Side-chain replacements in a minibinder against an Lrp/AsnC protein

The target is a bacterial Lrp/AsnC ligand binding domain-containing protein.

Target sequence: MITAIVTLSCEVGKVHTVAEELVACPGIAEVYSISGEFDIMAMVRVKEYDDLATTVTEGIAAIDGITSTRTNMAFRCYCKQNMERVWGEFIGDGE

Starting binder sequence: HNGGEKVFIVSLSDRNLLRMARLHRSLLALGDDLVMSKEQMAEMRSIAESIIKQNPDLLALSDEGKKEFMAAFAHDFLAFVREVKKARQ

Every structure and effect described here is computed rather than measured, resting on a prediction model's assessment of the interface.

Round 1. What happens with Val10Leu in the binder's strand and Phe77His in its fourth helix? Prediction: The pair is expected to impair binding. Val10 hydrogen-bonds to the target's backbone and rests against target Phe75, while Phe77 meets target Tyr49. The variant cannot be placed reliably, and neither replacement can be blamed alone.

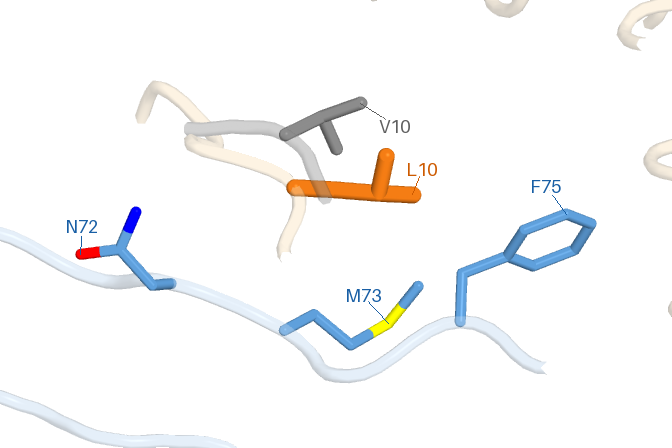
Val10Leu beside target Asn72, Met73 and Phe75, with the old side chain gray, the new one orange and target residues blue. Dashes in these pictures mark polar contacts in a single prediction; the text follows the consensus of the predictions, so the two can differ.

Round 2. How does the binder fare with Lys6Glu in its strand and Leu12Lys in the following loop? Prediction: It is predicted to bind far worse. The original residues make backbone hydrogen bonds with target Cys77 and Thr71, respectively, and Leu12 also touches target Met73. A charge may be unwelcome at that nonpolar contact, but the new arrangement is uncertain and the two effects cannot be separated.

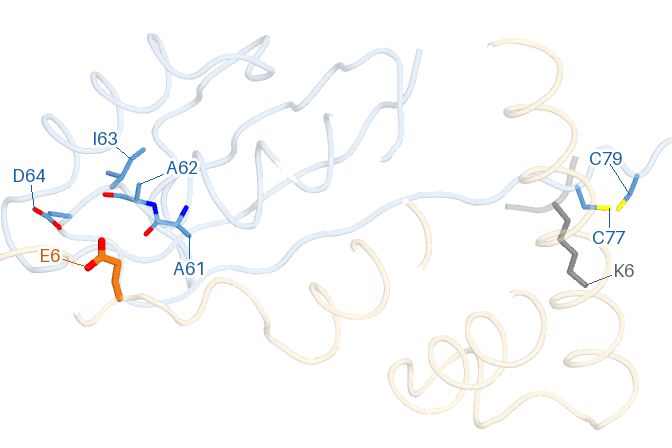
Lys6Glu overlaid on the earlier pose, with target residues including Asp64, Cys77 and Cys79.

Round 3. What does Ser11Asp do in the binder's strand? Prediction: Modelled binding is essentially unchanged. Serine only grazes the target, whereas aspartate lies against target Arg70 and hydrogen-bonds to Asn72. The added contacts bring no evident benefit, and the starting design remains the incumbent.

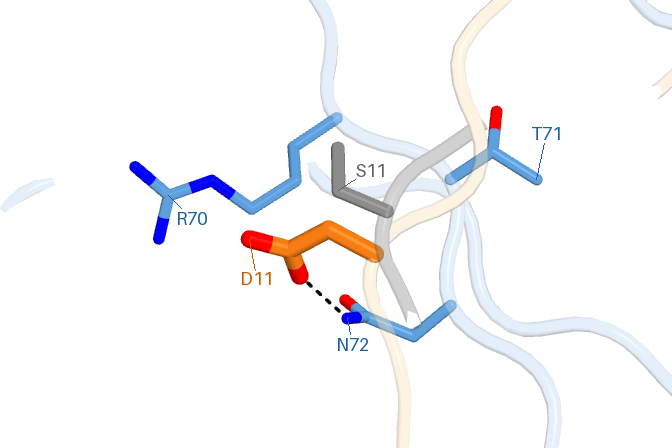
Ser11Asp with target Arg70, Thr71 and Asn72.

Round 4. What follows from Asp76Leu in the binder's fourth helix? Prediction: It is predicted to diminish binding sharply. Asp76 sits against target Phe75, and with leucine no dependable complex emerges. Leucine would ordinarily suit an aromatic neighbor, so that contact alone does not explain the loss.

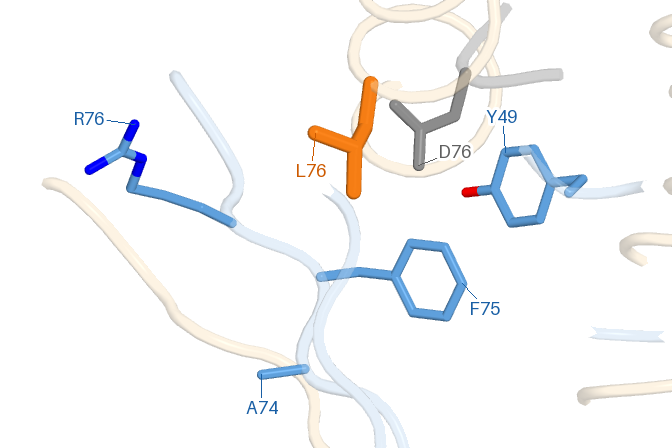
Asp76Leu with target Tyr49, Ala74, Phe75 and Arg76.

Round 5. What if the binder takes on larger side chains, Leu12Phe in the loop and Ala72Leu in the fourth helix? Prediction: Together they are predicted to impair binding severely. Leu12 contacts target Thr71 and Met73, while Ala72 just brushes target Arg76 and Cys77. Crowding at either site is plausible, though the variant's position is too uncertain to tell.

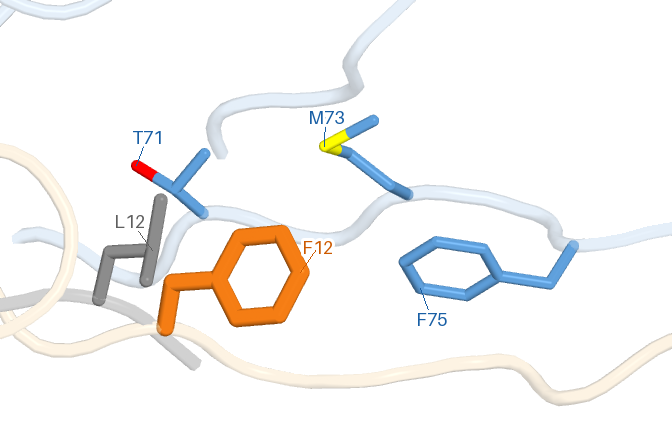
Leu12Phe with target Thr71, Met73 and Phe75.

Round 6. How does Leu18Val affect the binder's first helix? Prediction: The variant is expected to bind about as well as the incumbent, which stays. Leucine leans on target Thr57 and the shorter valine hardly reaches it, suggesting that this contact contributes little.

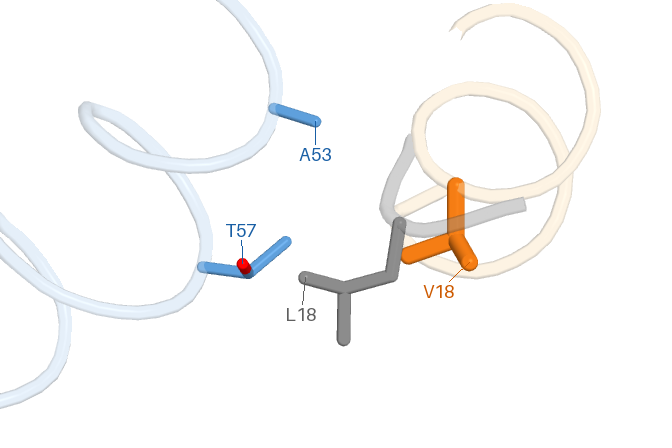
Leu18Val with target Ala53 and Thr57.

Round 7. What does Ala72Met do on its own in the binder's fourth helix? Prediction: This design is predicted to bind far worse. Alanine's light touch on target Arg76 and Cys77 gives way to a poorly defined complex. The site probably lacks room for a long side chain.

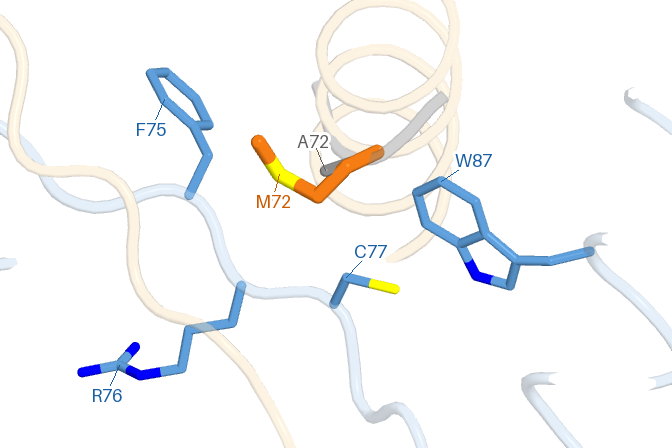
Ala72Met overlaid on the earlier pose, with target Phe75, Arg76, Cys77 and Trp87.

Round 8. What comes of Met41Lys in the binder's second helix? Prediction: It is predicted to improve binding, and the variant becomes the incumbent. Methionine has no consistent target contact, while lysine just reaches target Glu89 and Phe90. Elsewhere, binder Lys67 now meets target Trp87, and binder Glu68 meets target Met83. Attraction to the acidic Glu89 may help settle this target helix against the binder.

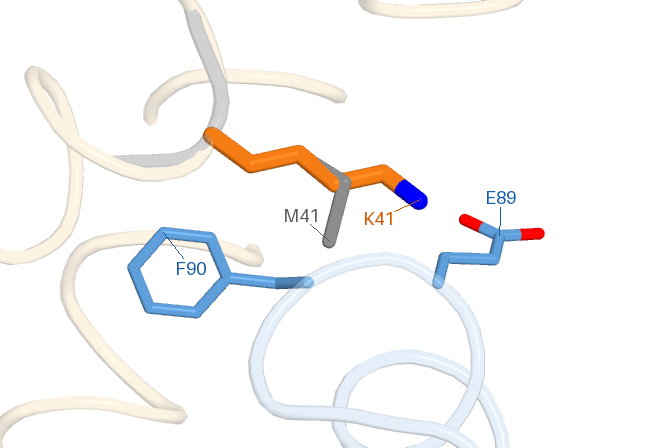
Met41Lys with target Glu89 and Phe90, the old binder overlaid on the new pose.

Round 9. How does the binder's loop respond to Leu12Pro? Prediction: The replacement is expected to diminish binding greatly. Leu12 touches target Met73 and shares a backbone hydrogen bond with target Thr71, but the variant has no trustworthy placement. Proline lacks an amide hydrogen and restricts the backbone, so it may disrupt that pairing.

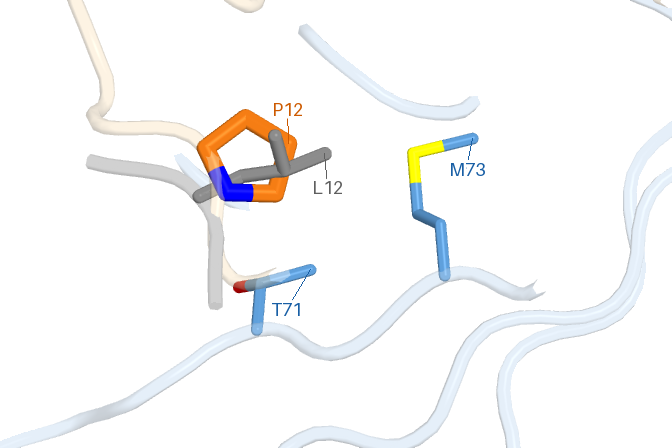
Leu12Pro with target Thr71 and Met73.

Round 10. What is the effect of Phe73Arg in the binder's fourth helix? Prediction: It is predicted to impair binding heavily. Phe73 nestles against target Phe75, and how the arginine variant would dock is unclear. Trading an aromatic ring for a charge probably spoils a hydrophobic contact.

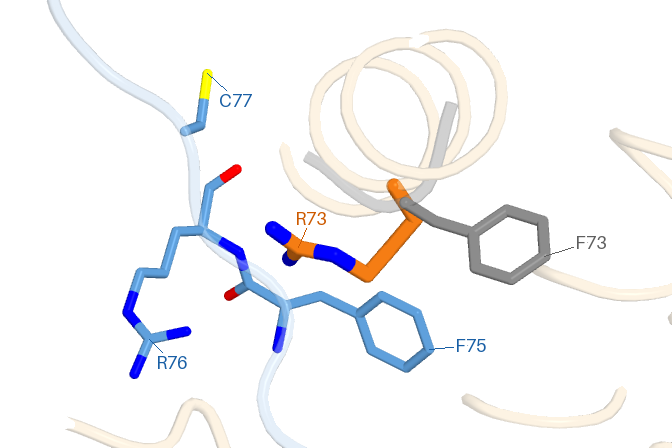
Phe73Arg overlaid on the earlier pose, with target Phe75, Arg76 and Cys77.

Round 11. What about Phe80Asn, further along the same binder helix? Prediction: It is predicted to boost binding greatly, giving a new incumbent. Phenylalanine touches target Met1, Ile2, Lys47, Glu48 and Tyr49. Asparagine keeps Ile2 and Tyr49 and hydrogen-bonds to the backbone of Lys47. Binder Glu83 also gains a hydrogen bond to the backbone of target Met1, and binder His24 reaches target Glu48. A smaller, polar residue may fit better beside these backbone groups.

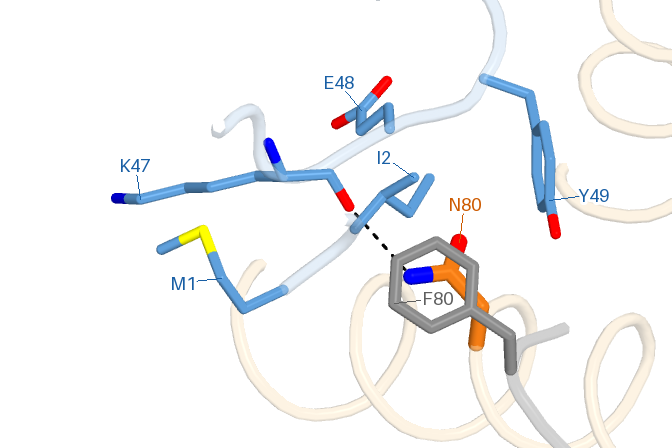
Phe80Asn with target Met1, Ile2, Lys47, Glu48 and Tyr49.

Round 12. What happens when Val10Ala and Glu68Asp shorten side chains in the binder's strand and fourth helix? Prediction: Computed binding holds steady, and neither is kept. Ala10 loses the hydrogen bond to target Asn72 but retains target Met73 and Phe75, and binder Leu12 now touches Phe75 too. Asp68 only skims target Met83, on which glutamate rests.

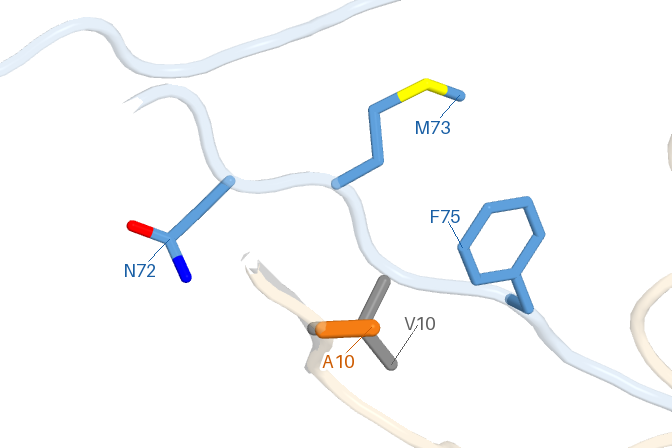
Val10Ala with target Asn72, Met73 and Phe75.

Round 13. And what does the binder's Val10Ala do alone? Prediction: Binding is predicted to stay about the same, so the incumbent stands. Again the bond to target Asn72 goes and binder Leu12 reaches target Phe75, perhaps compensating. Comparison with the previous round suggests that Glu68Asp also matters little.

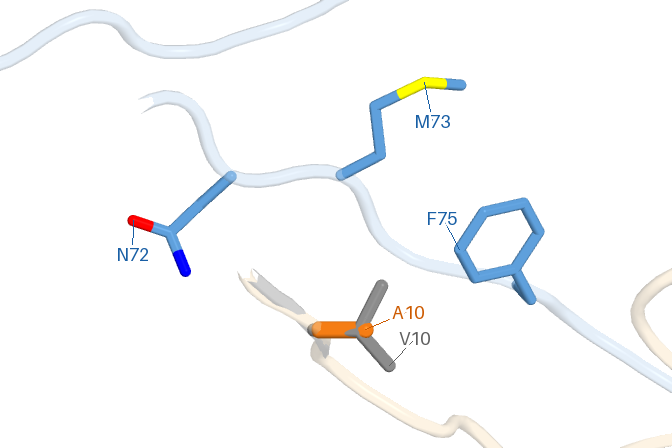
Val10Ala beside target Asn72, Met73 and Phe75.

Round 14. How does Ala71Trp play out in the binder's fourth helix? Prediction: It leaves predicted binding much as it is and is not adopted. Alanine touches target Met83, while tryptophan also reaches target Cys77, Asn82 and Trp87 and hydrogen-bonds to the Met83 backbone. There seems to be room for the ring, but the contacts do not explain why it gains nothing.

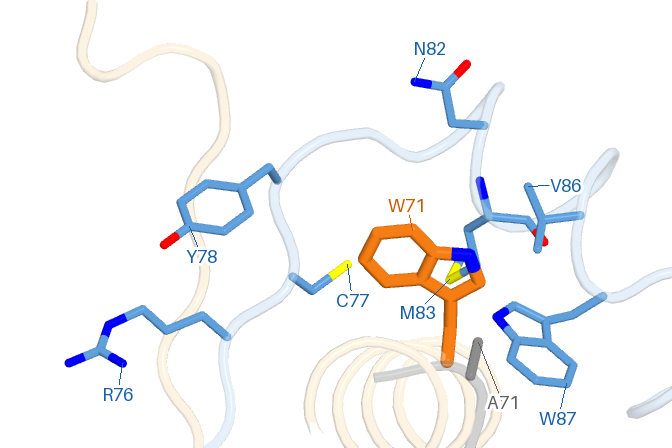
Ala71Trp with target residues including Cys77, Asn82, Met83 and Trp87.

Round 15. What results from Phe8Val in the binder's strand with Phe73Ile in its fourth helix? Prediction: The variant is predicted to bind worse. Both positions keep their contacts with target Phe75, and Val8 adds target Cys77. Although the strand gains further packing, binder His24, Met70 and Ala72 lose target Glu48, Ile91 and Phe75, respectively. One or both rings may help hold the helices in position.

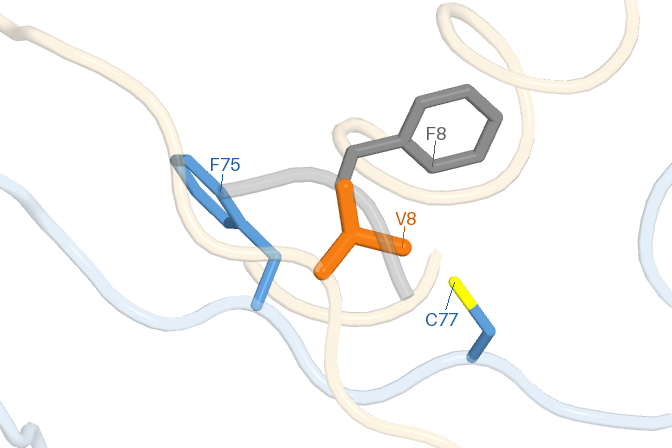
Phe8Val with target Phe75 and Cys77.

Round 16. What does Lys67Phe change in the binder's fourth helix? Prediction: Modelled binding is about level with the incumbent, which is retained. Lysine already lies against target Trp87, and phenylalanine adds target Ile91. Lysine's hydrocarbon stem may supply all the packing needed here.

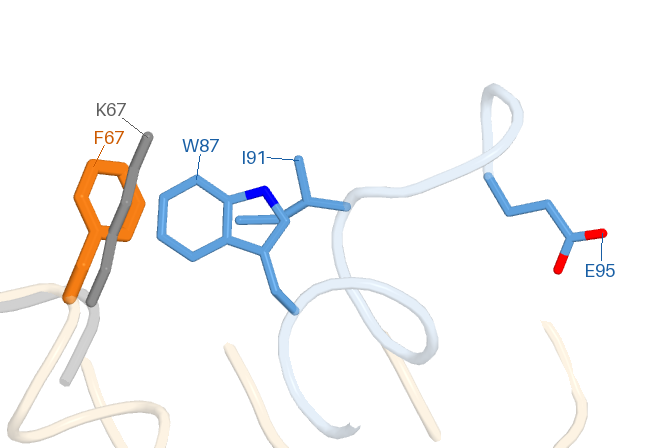
Lys67Phe with target Trp87, Ile91 and Glu95.

Round 17. How do Leu17Ile in the binder's first helix and Ala72Val in its fourth work together? Prediction: They are predicted to improve binding, and both are kept. Ile17 retains target Leu52, Val56 and Thr71 and adds Ala53. Val72 retains target Phe75, Arg76 and Cys77 and adds Met83. Binder Ile9 also gains target Ala74, while binder Leu12 and Met20 gain target Phe75. Compact, branched side chains may fill these spaces more snugly, though neither replacement can take sole credit.

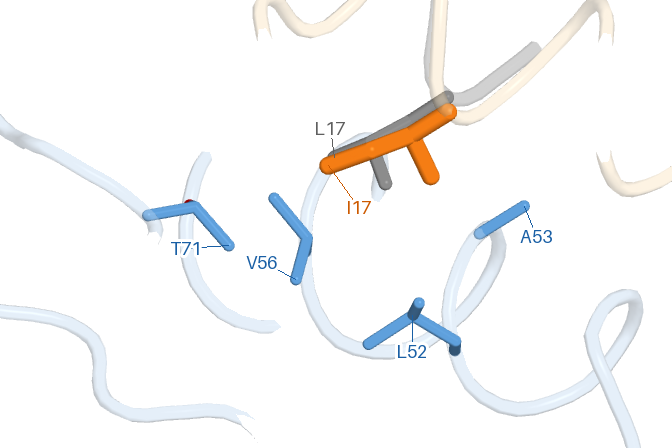
Leu17Ile with target Leu52, Ala53, Val56 and Thr71.

The best design overall carries Leu17Ile, Met41Lys, Ala72Val and Phe80Asn, and is predicted to bind far better than the start.

Final binder sequence: HNGGEKVFIVSLSDRNILRMARLHRSLLALGDDLVMSKEQKAEMRSIAESIIKQNPDLLALSDEGKKEFMAVFAHDFLANVREVKKARQ

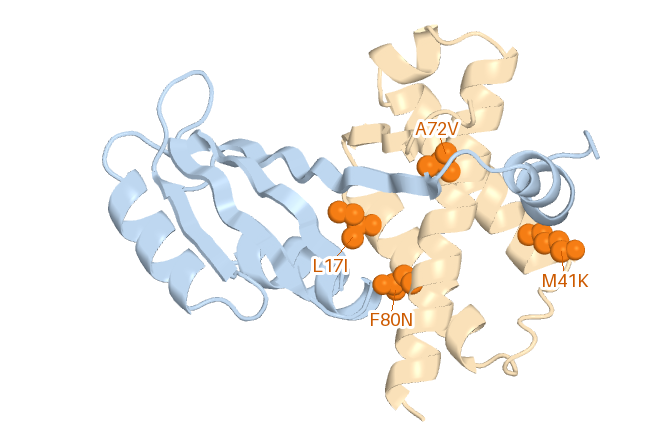
The final complex, with the target pale blue, the binder pale orange and side chains that differ from the start as orange spheres.

What does this target want from a binder? The predictions favor backbone pairing from binder positions 6, 8, 10 and 12 to target Cys77, Phe75, Met73 and Thr71. Around target Phe75, they favor keeping the binder's hydrophobic Leu12 and Phe73, along with Asp76, which hydrogen-bonds to the backbone of target Arg76 in the final model.

They also favor a small polar asparagine at binder position 80, beside target Ile2 and Tyr49, and lysine at 41, beside target Phe90. Branched isoleucine at 17 and valine at 72 are favored as a pair. Binder positions 11, 18, 67, 68 and 71 tolerate the replacements tried, as 10 tolerates alanine, and extra contacts alone do not ensure better predicted binding.

In the binder, the predictions argue most clearly against proline at 12, a long side chain at 72, arginine at 73 and leucine at 76.